Fitting a nanobody to a RelE/ParE family toxin

How does a protein grip a surface that is part oily and part charged? Nonpolar side chains gain from being covered, but only by partners of the right shape, while charged ones give up their surrounding water at a cost. That problem arises on our target, a bacterial toxin of the RelE/ParE family from a type II toxin-antitoxin system, where the site spans an N-terminal strand and neighbouring helices. Every structure and outcome here is computed from a structural model, so the effects are plausible but have not been measured.

The target sequence is: MTIALSPQARQDLRQLYQQIAQDDPEAADRVLARTVEVIGMLASGGVEGREVHLADGRQVRTWPVPPYRIYYRKTAEVFQVVRVYHQARRSIER

The starting binder, a nanobody of 122 residues, is: QVQLQESGGGLVQAGGSLRLSCAASGTFSIILYAGWYRQAPGKERELVAGIWLGGATNYADSVKGRFTISRDNAKNTVYLQMNSLKPEDTAVYYCAVRRFDVEVFEITPAYWGQGTQVTVSS

Numbering runs sequentially along each chain, without an antibody scheme. The binder meets the target through its three variable loops: CDR1 (Ile30, Leu32), CDR2 (Trp52, Leu53) and CDR3 (several residues from Arg98 to Ile107). Mutations are always in the binder. Each round alters the incumbent, the best design so far, and is compared with it.

Is Leu53→Lys/Ile107→Leu harmful or helpful to the complex with the target?

Prediction: Harmful, and the starting design remains the incumbent. Lys53 lies against the target's Val36 and Glu37, as leucine does, but forms no salt bridge with the glutamate. Leu107 keeps isoleucine's contacts with the target's strand at Ile3, Ala4 and Leu5. The contacts neither explain the loss nor show which mutation causes it.

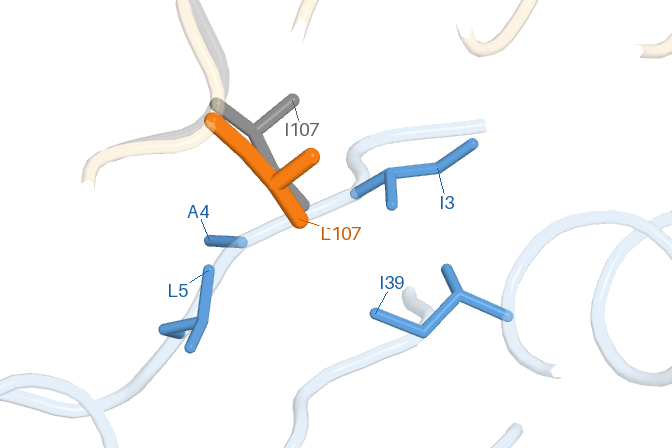
Ile107→Leu beside the target's Ile3, Ala4, Leu5 and Ile39, with the old side chain in gray, the new one in orange and target residues in blue. Dashes in these pictures mark polar contacts in a single prediction; some don't hold up in repeat predictions, and the text doesn't count them.

Does Ala56→Ile do anything to binding at all?

Prediction: Not really, it's about neutral, so the incumbent stays. Ala56, in CDR2, only grazes the target's Ser44, and the longer isoleucine rests against it. Covering a small polar residue with hydrocarbon probably earns little.

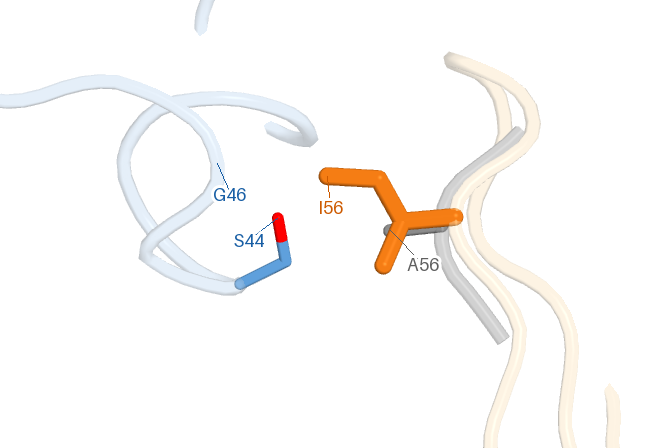
Ala56→Ile near the target's Ser44 and Gly46.

Does Trp52→Tyr reduce binding to the target?

Prediction: Yes, it reduces it sharply, and the variant has no reliable placement on the target. Trp52 covers the target's Ile3, Gly40, Ala43 and Ser44. Small residues such as glycine and alanine leave room on a helix for a broad, flat ring. Tyrosine is aromatic too, but its single ring probably fills that space less well than tryptophan's fused pair.

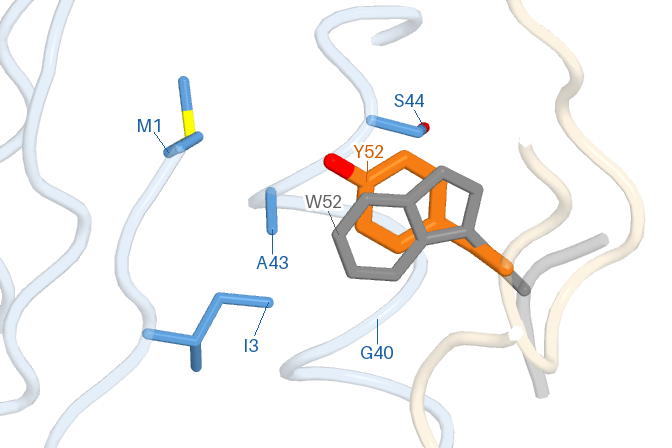
Trp52→Tyr among the target's Ile3, Gly40, Ala43 and Ser44.

Is Ile30→Thr/Ala56→Ser/Phe105→Leu harmful or helpful to the complex?

Prediction: Very harmful, leaving no trustworthy binding geometry. In the incumbent, Ile30 touches the target's Val36, and Phe105 nestles among the target's Leu13, Arg14, Tyr17 and Leu32. Threonine adds polarity to a nonpolar contact, and leucine gives up the ring. Either could matter, and the serine beside the target's Ser44 cannot be cleared.

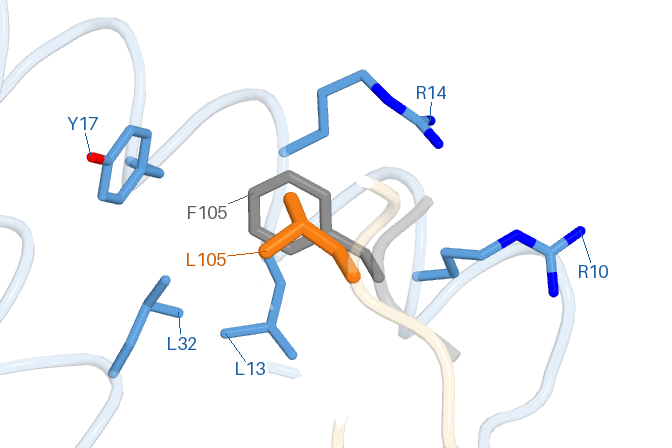
Phe105→Leu with the target's Leu13, Arg14, Tyr17 and Leu32.

Does Leu53→Ile/Ile107→Tyr do anything to binding?

Prediction: Yes, it weakens it greatly, and how the variant would sit is uncertain. Tyrosine may be too bulky for the place Ile107 occupies along the target's strand. Isoleucine branches closer to the backbone than Leu53 and may fit differently over the target's Val36 and Glu37. The two effects cannot be separated.

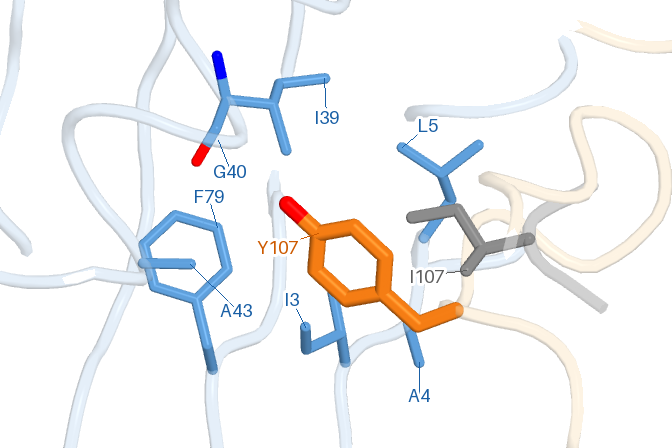
Ile107→Tyr, laid onto the incumbent's pose, near the target's Ile3, Leu5, Ile39 and Phe79.

Does Ile30→Val reduce binding to the target?

Prediction: Yes, it reduces it, and the mutation is dropped. Ile30 reaches the target's Val36, whereas valine, one carbon shorter, makes no lasting contact with the target. Both are nonpolar and branched, so the difference is probably one of reach.

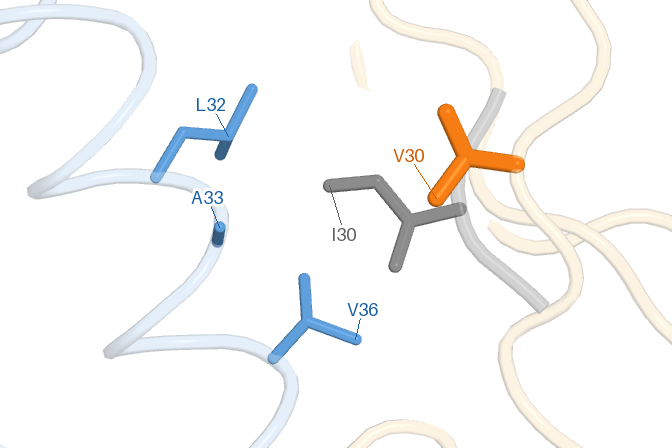
Ile30→Val near the target's Leu32, Ala33 and Val36.

Is Leu32→Ser/Phe100→Ile harmful or helpful?

Prediction: Severely harmful, with no dependable arrangement of the two chains. The binder's Leu32 touches the target's Ile3, while Phe100 bridges strand and helices by contacting the target's Leu5, Leu13, Leu32 and Val36. Both replacements are smaller, and serine is polar, so together they probably leave this oily centre poorly filled.

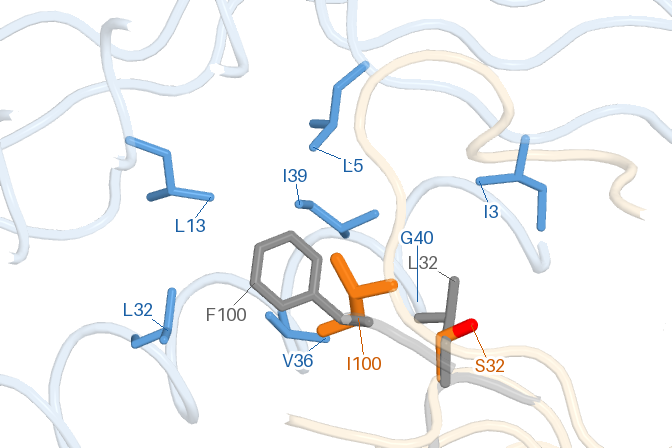
Phe100→Ile and Leu32→Ser, laid onto the incumbent's pose, with the target's Ile3, Leu5, Leu13, Leu32 and Val36.

Does Ala56→Glu/Arg98→Lys/Val104→Arg change binding at all?

Prediction: Not really, it holds about level, and none of the three is kept. Glu56 settles against the target's Ser44. Lys98 hydrogen-bonds to the backbone of the target's Met1, where arginine uses that of Ile3, and the binder's Ile107 loses touch with the target's Leu5. Position 104 keeps its hydrogen bond to the target's Arg10, which makes sense because the binder forms it through its backbone.

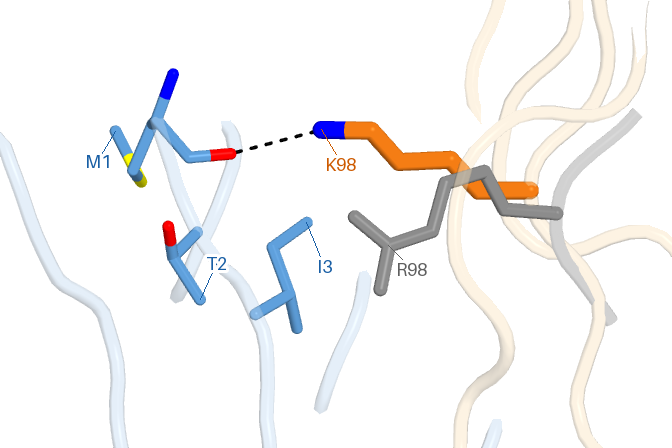
Arg98→Lys beside the target's Met1, Thr2 and Ile3.

Does Ala56→Gly/Phe100→Asp/Phe105→His reduce binding to the target?

Prediction: Yes, drastically, and no convincing complex emerges. Aspartate brings a charge to the target's leucines and valine around Phe100, where shedding water would be costly. Histidine offers a smaller, more polar ring than Phe105, and glycine may loosen CDR2. Burying the charge is a likely culprit, though it is not tested alone.

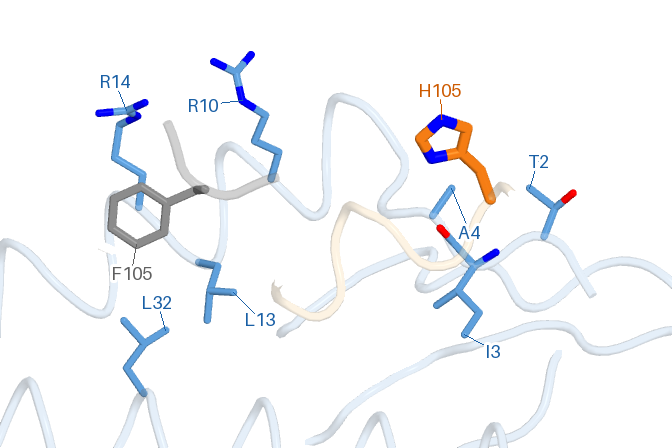
Phe105→His, laid onto the incumbent's pose, near the target's Arg10, Leu13, Arg14 and Leu32.

Is Phe100→Thr/Phe105→Trp harmful or helpful to the complex?

Prediction: Harmful by a wide margin, and the binder's position becomes doubtful. Threonine is probably too short and polar to span the target's Leu5, Leu13, Leu32 and Val36. A larger ring at 105 does not rescue the design, although this pairing cannot tell us how tryptophan would fare by itself.

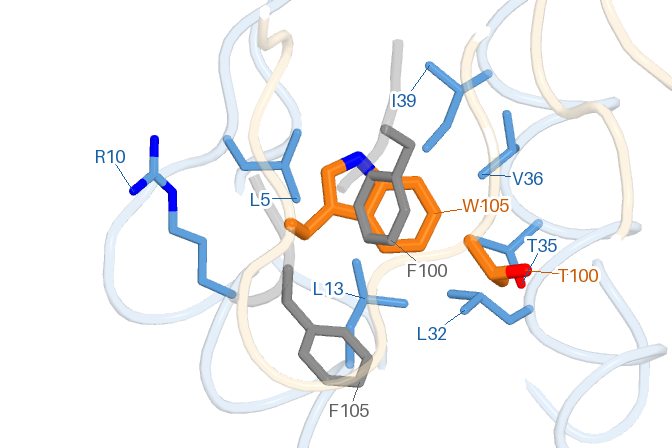
Phe105→Trp and Phe100→Thr with the target's Leu5, Arg10, Leu13, Leu32 and Val36.

Does Val102→Arg/Glu103→Arg do anything to binding?

Prediction: Yes, it strengthens it, and this variant becomes the incumbent. Arg102 keeps valine's contact with the target's Leu32, since arginine has a hydrocarbon stem beneath its charge. Glu103 only brushes the target's Arg14, and Arg103 has no persistent partner. These contacts do not account for the gain, though added positive charge near the target's Asp29 may contribute.

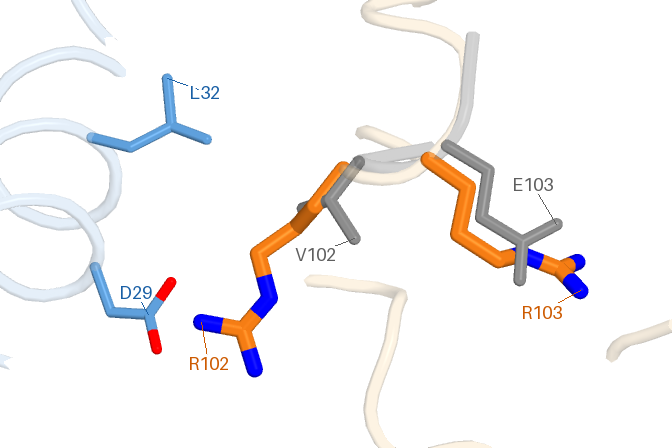
Val102→Arg and Glu103→Arg with the target's Asp29 and Leu32.

Does Leu32→Ile/Val104→Arg/Ala110→Leu reduce binding to the target?

Prediction: No, it increases it, and all three mutations join the two arginines in a new incumbent. The binder's position 32 trades the target's Ile3 and Ile39 for Val36, while Arg98 now leans on the target's Ile3 instead of hydrogen-bonding to it. Arg104 retains the backbone bond to the target's Arg10, and position 110, in CDR3, has no stable target contact before or after. A better nonpolar fit is possible, but no single mutation can take the credit.

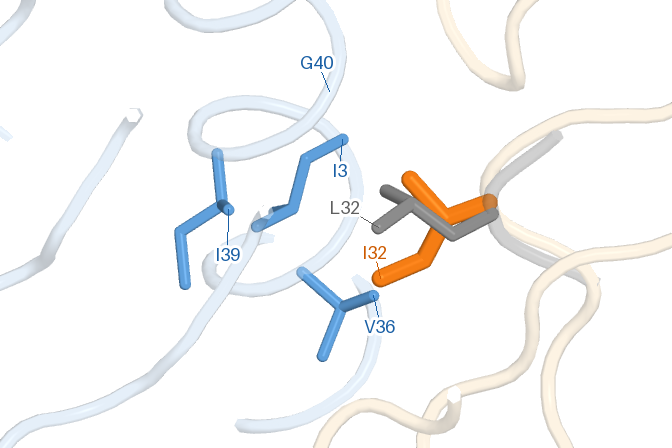
Leu32→Ile near the target's Ile3, Val36, Ile39 and Gly40.

Is Arg98→Tyr/Phe100→Val harmful or helpful?

Prediction: Strongly harmful, so the incumbent stands. Tyr98 preserves the hydrogen bond that Arg98 by now makes to the backbone of the target's Met1, but loses the contact with Ile3. Val100 reaches only the target's Val36, abandoning its Leu5, Leu13 and Leu32. The binder's Ile30 gains a contact with the target's Leu32, which evidently does not compensate. The missing ring at 100 is the likelier cause.

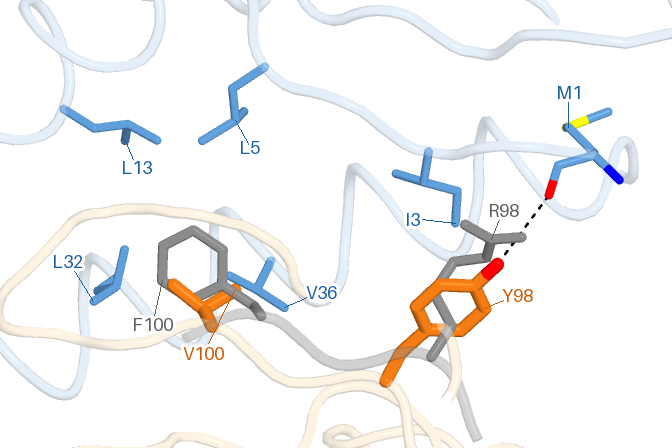
Phe100→Val and Arg98→Tyr with the target's Met1, Ile3, Leu5, Leu13, Leu32 and Val36.

Does Arg98→Ser do anything to binding at all?

Prediction: Not really, it's roughly neutral and is not adopted. Serine loses the hydrogen bond to the target's Met1 and scarcely reaches Ile3, and the binder's Phe100 slips off the target's Leu5. A hydrogen bond at the exposed end of a chain competes with water, which may be why this one seems dispensable.

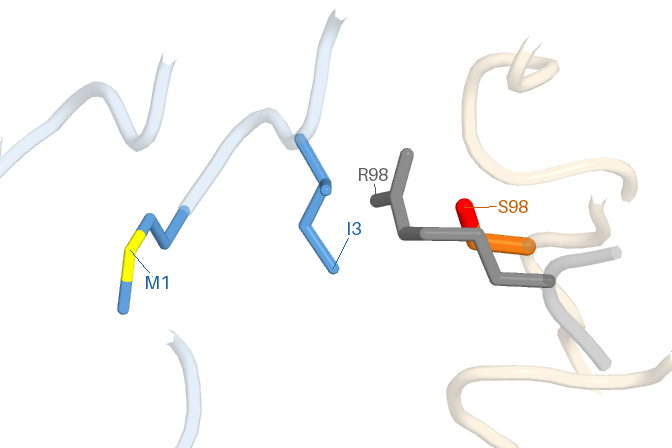
Arg98→Ser beside the target's Met1 and Ile3.

Does Ala34→Met/Ala56→Asp/Arg98→Pro reduce binding to the target?

Prediction: Yes, heavily, and the variant cannot be placed with any assurance. Ala34, in CDR1, makes no regular target contact, and Ala56 sits at the rim by the target's Ser44. Since serine is tolerated at 98, losing arginine's contacts is an unlikely explanation. Proline also restricts the backbone and removes its amide hydrogen, which could distort the base of CDR3.

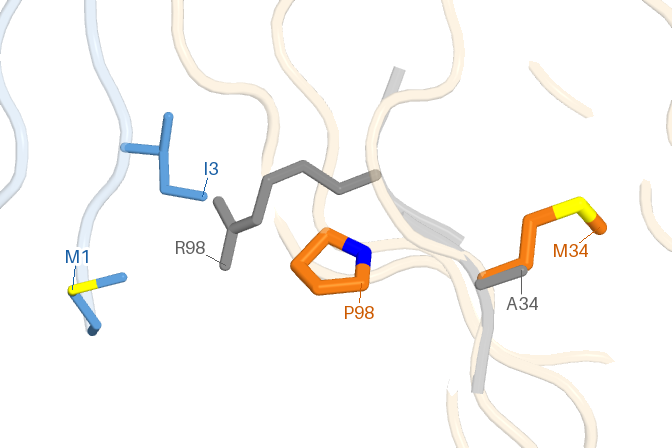
Arg98→Pro and Ala34→Met, laid onto the incumbent's pose, with the target's Met1 and Ile3.

Is Ala34→Met alone harmful or helpful to the complex?

Prediction: Helpful, and it becomes the incumbent. Neither alanine nor methionine holds a contact with the target, so the interface offers no explanation. Methionine may fill space within the nanobody and support its loops. The result also points to the proline or aspartate as the trouble in the previous round.

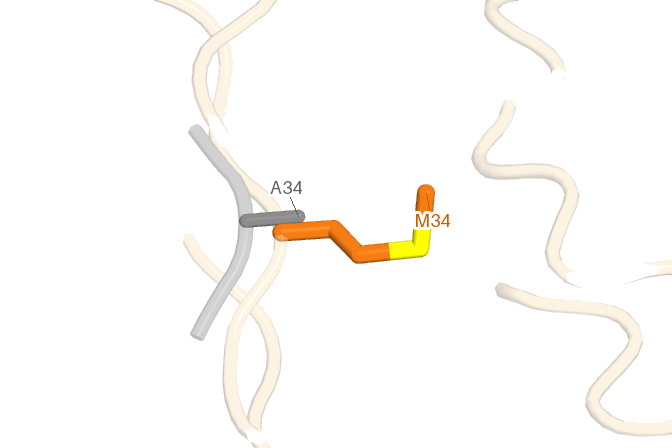
Ala34→Met, with no target residue close enough to be drawn.

That incumbent is the best design overall, carrying Leu32→Ile/Ala34→Met/Val102→Arg/Glu103→Arg/Val104→Arg/Ala110→Leu. It is predicted to bind far better than the start, with a confidently modelled interface. In it, Arg102 forms a salt bridge with the target's Asp29, and Ile32 touches the target's Val36, Ile39 and Gly40.

Its sequence is: QVQLQESGGGLVQAGGSLRLSCAASGTFSIIIYMGWYRQAPGKERELVAGIWLGGATNYADSVKGRFTISRDNAKNTVYLQMNSLKPEDTAVYYCAVRRFDRRRFEITPLYWGQGTQVTVSS

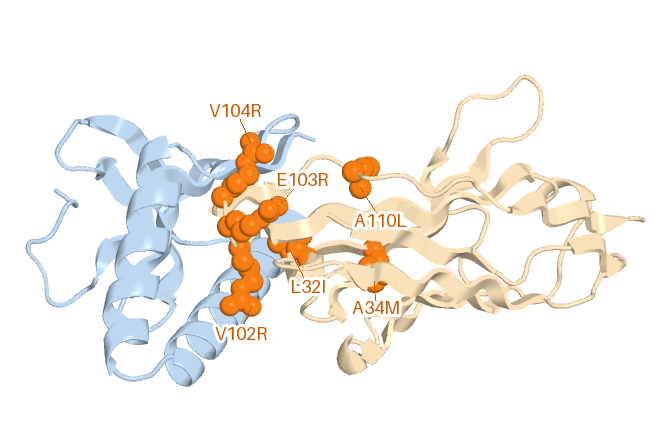
The whole final complex, with the target in pale blue, the binder in pale orange and side chains that differ from the start as orange spheres.

What does this target want from a binder? The predictions favor large, well-fitted nonpolar side chains at the centre. The clearest cases are tryptophan at 52, over the target's Gly40 and Ala43, and isoleucine at 30, long enough to reach the target's Val36. They also favor phenylalanines at 100 and 105 against the target's Leu13 and Leu32, and aliphatic residues at 32, 53 and 107, although these positions change only in combinations.

At the edge, the best models pair the binder's Glu106 with the target's Arg10, and its Arg102 with the target's Asp29. Positions 56, 98 and 104 accept some variety, and methionine is favored at 34 despite lying off the interface. The predictions argue against shrinking the central side chains or making them polar, and suggest caution with tyrosine at 107 and proline at 98.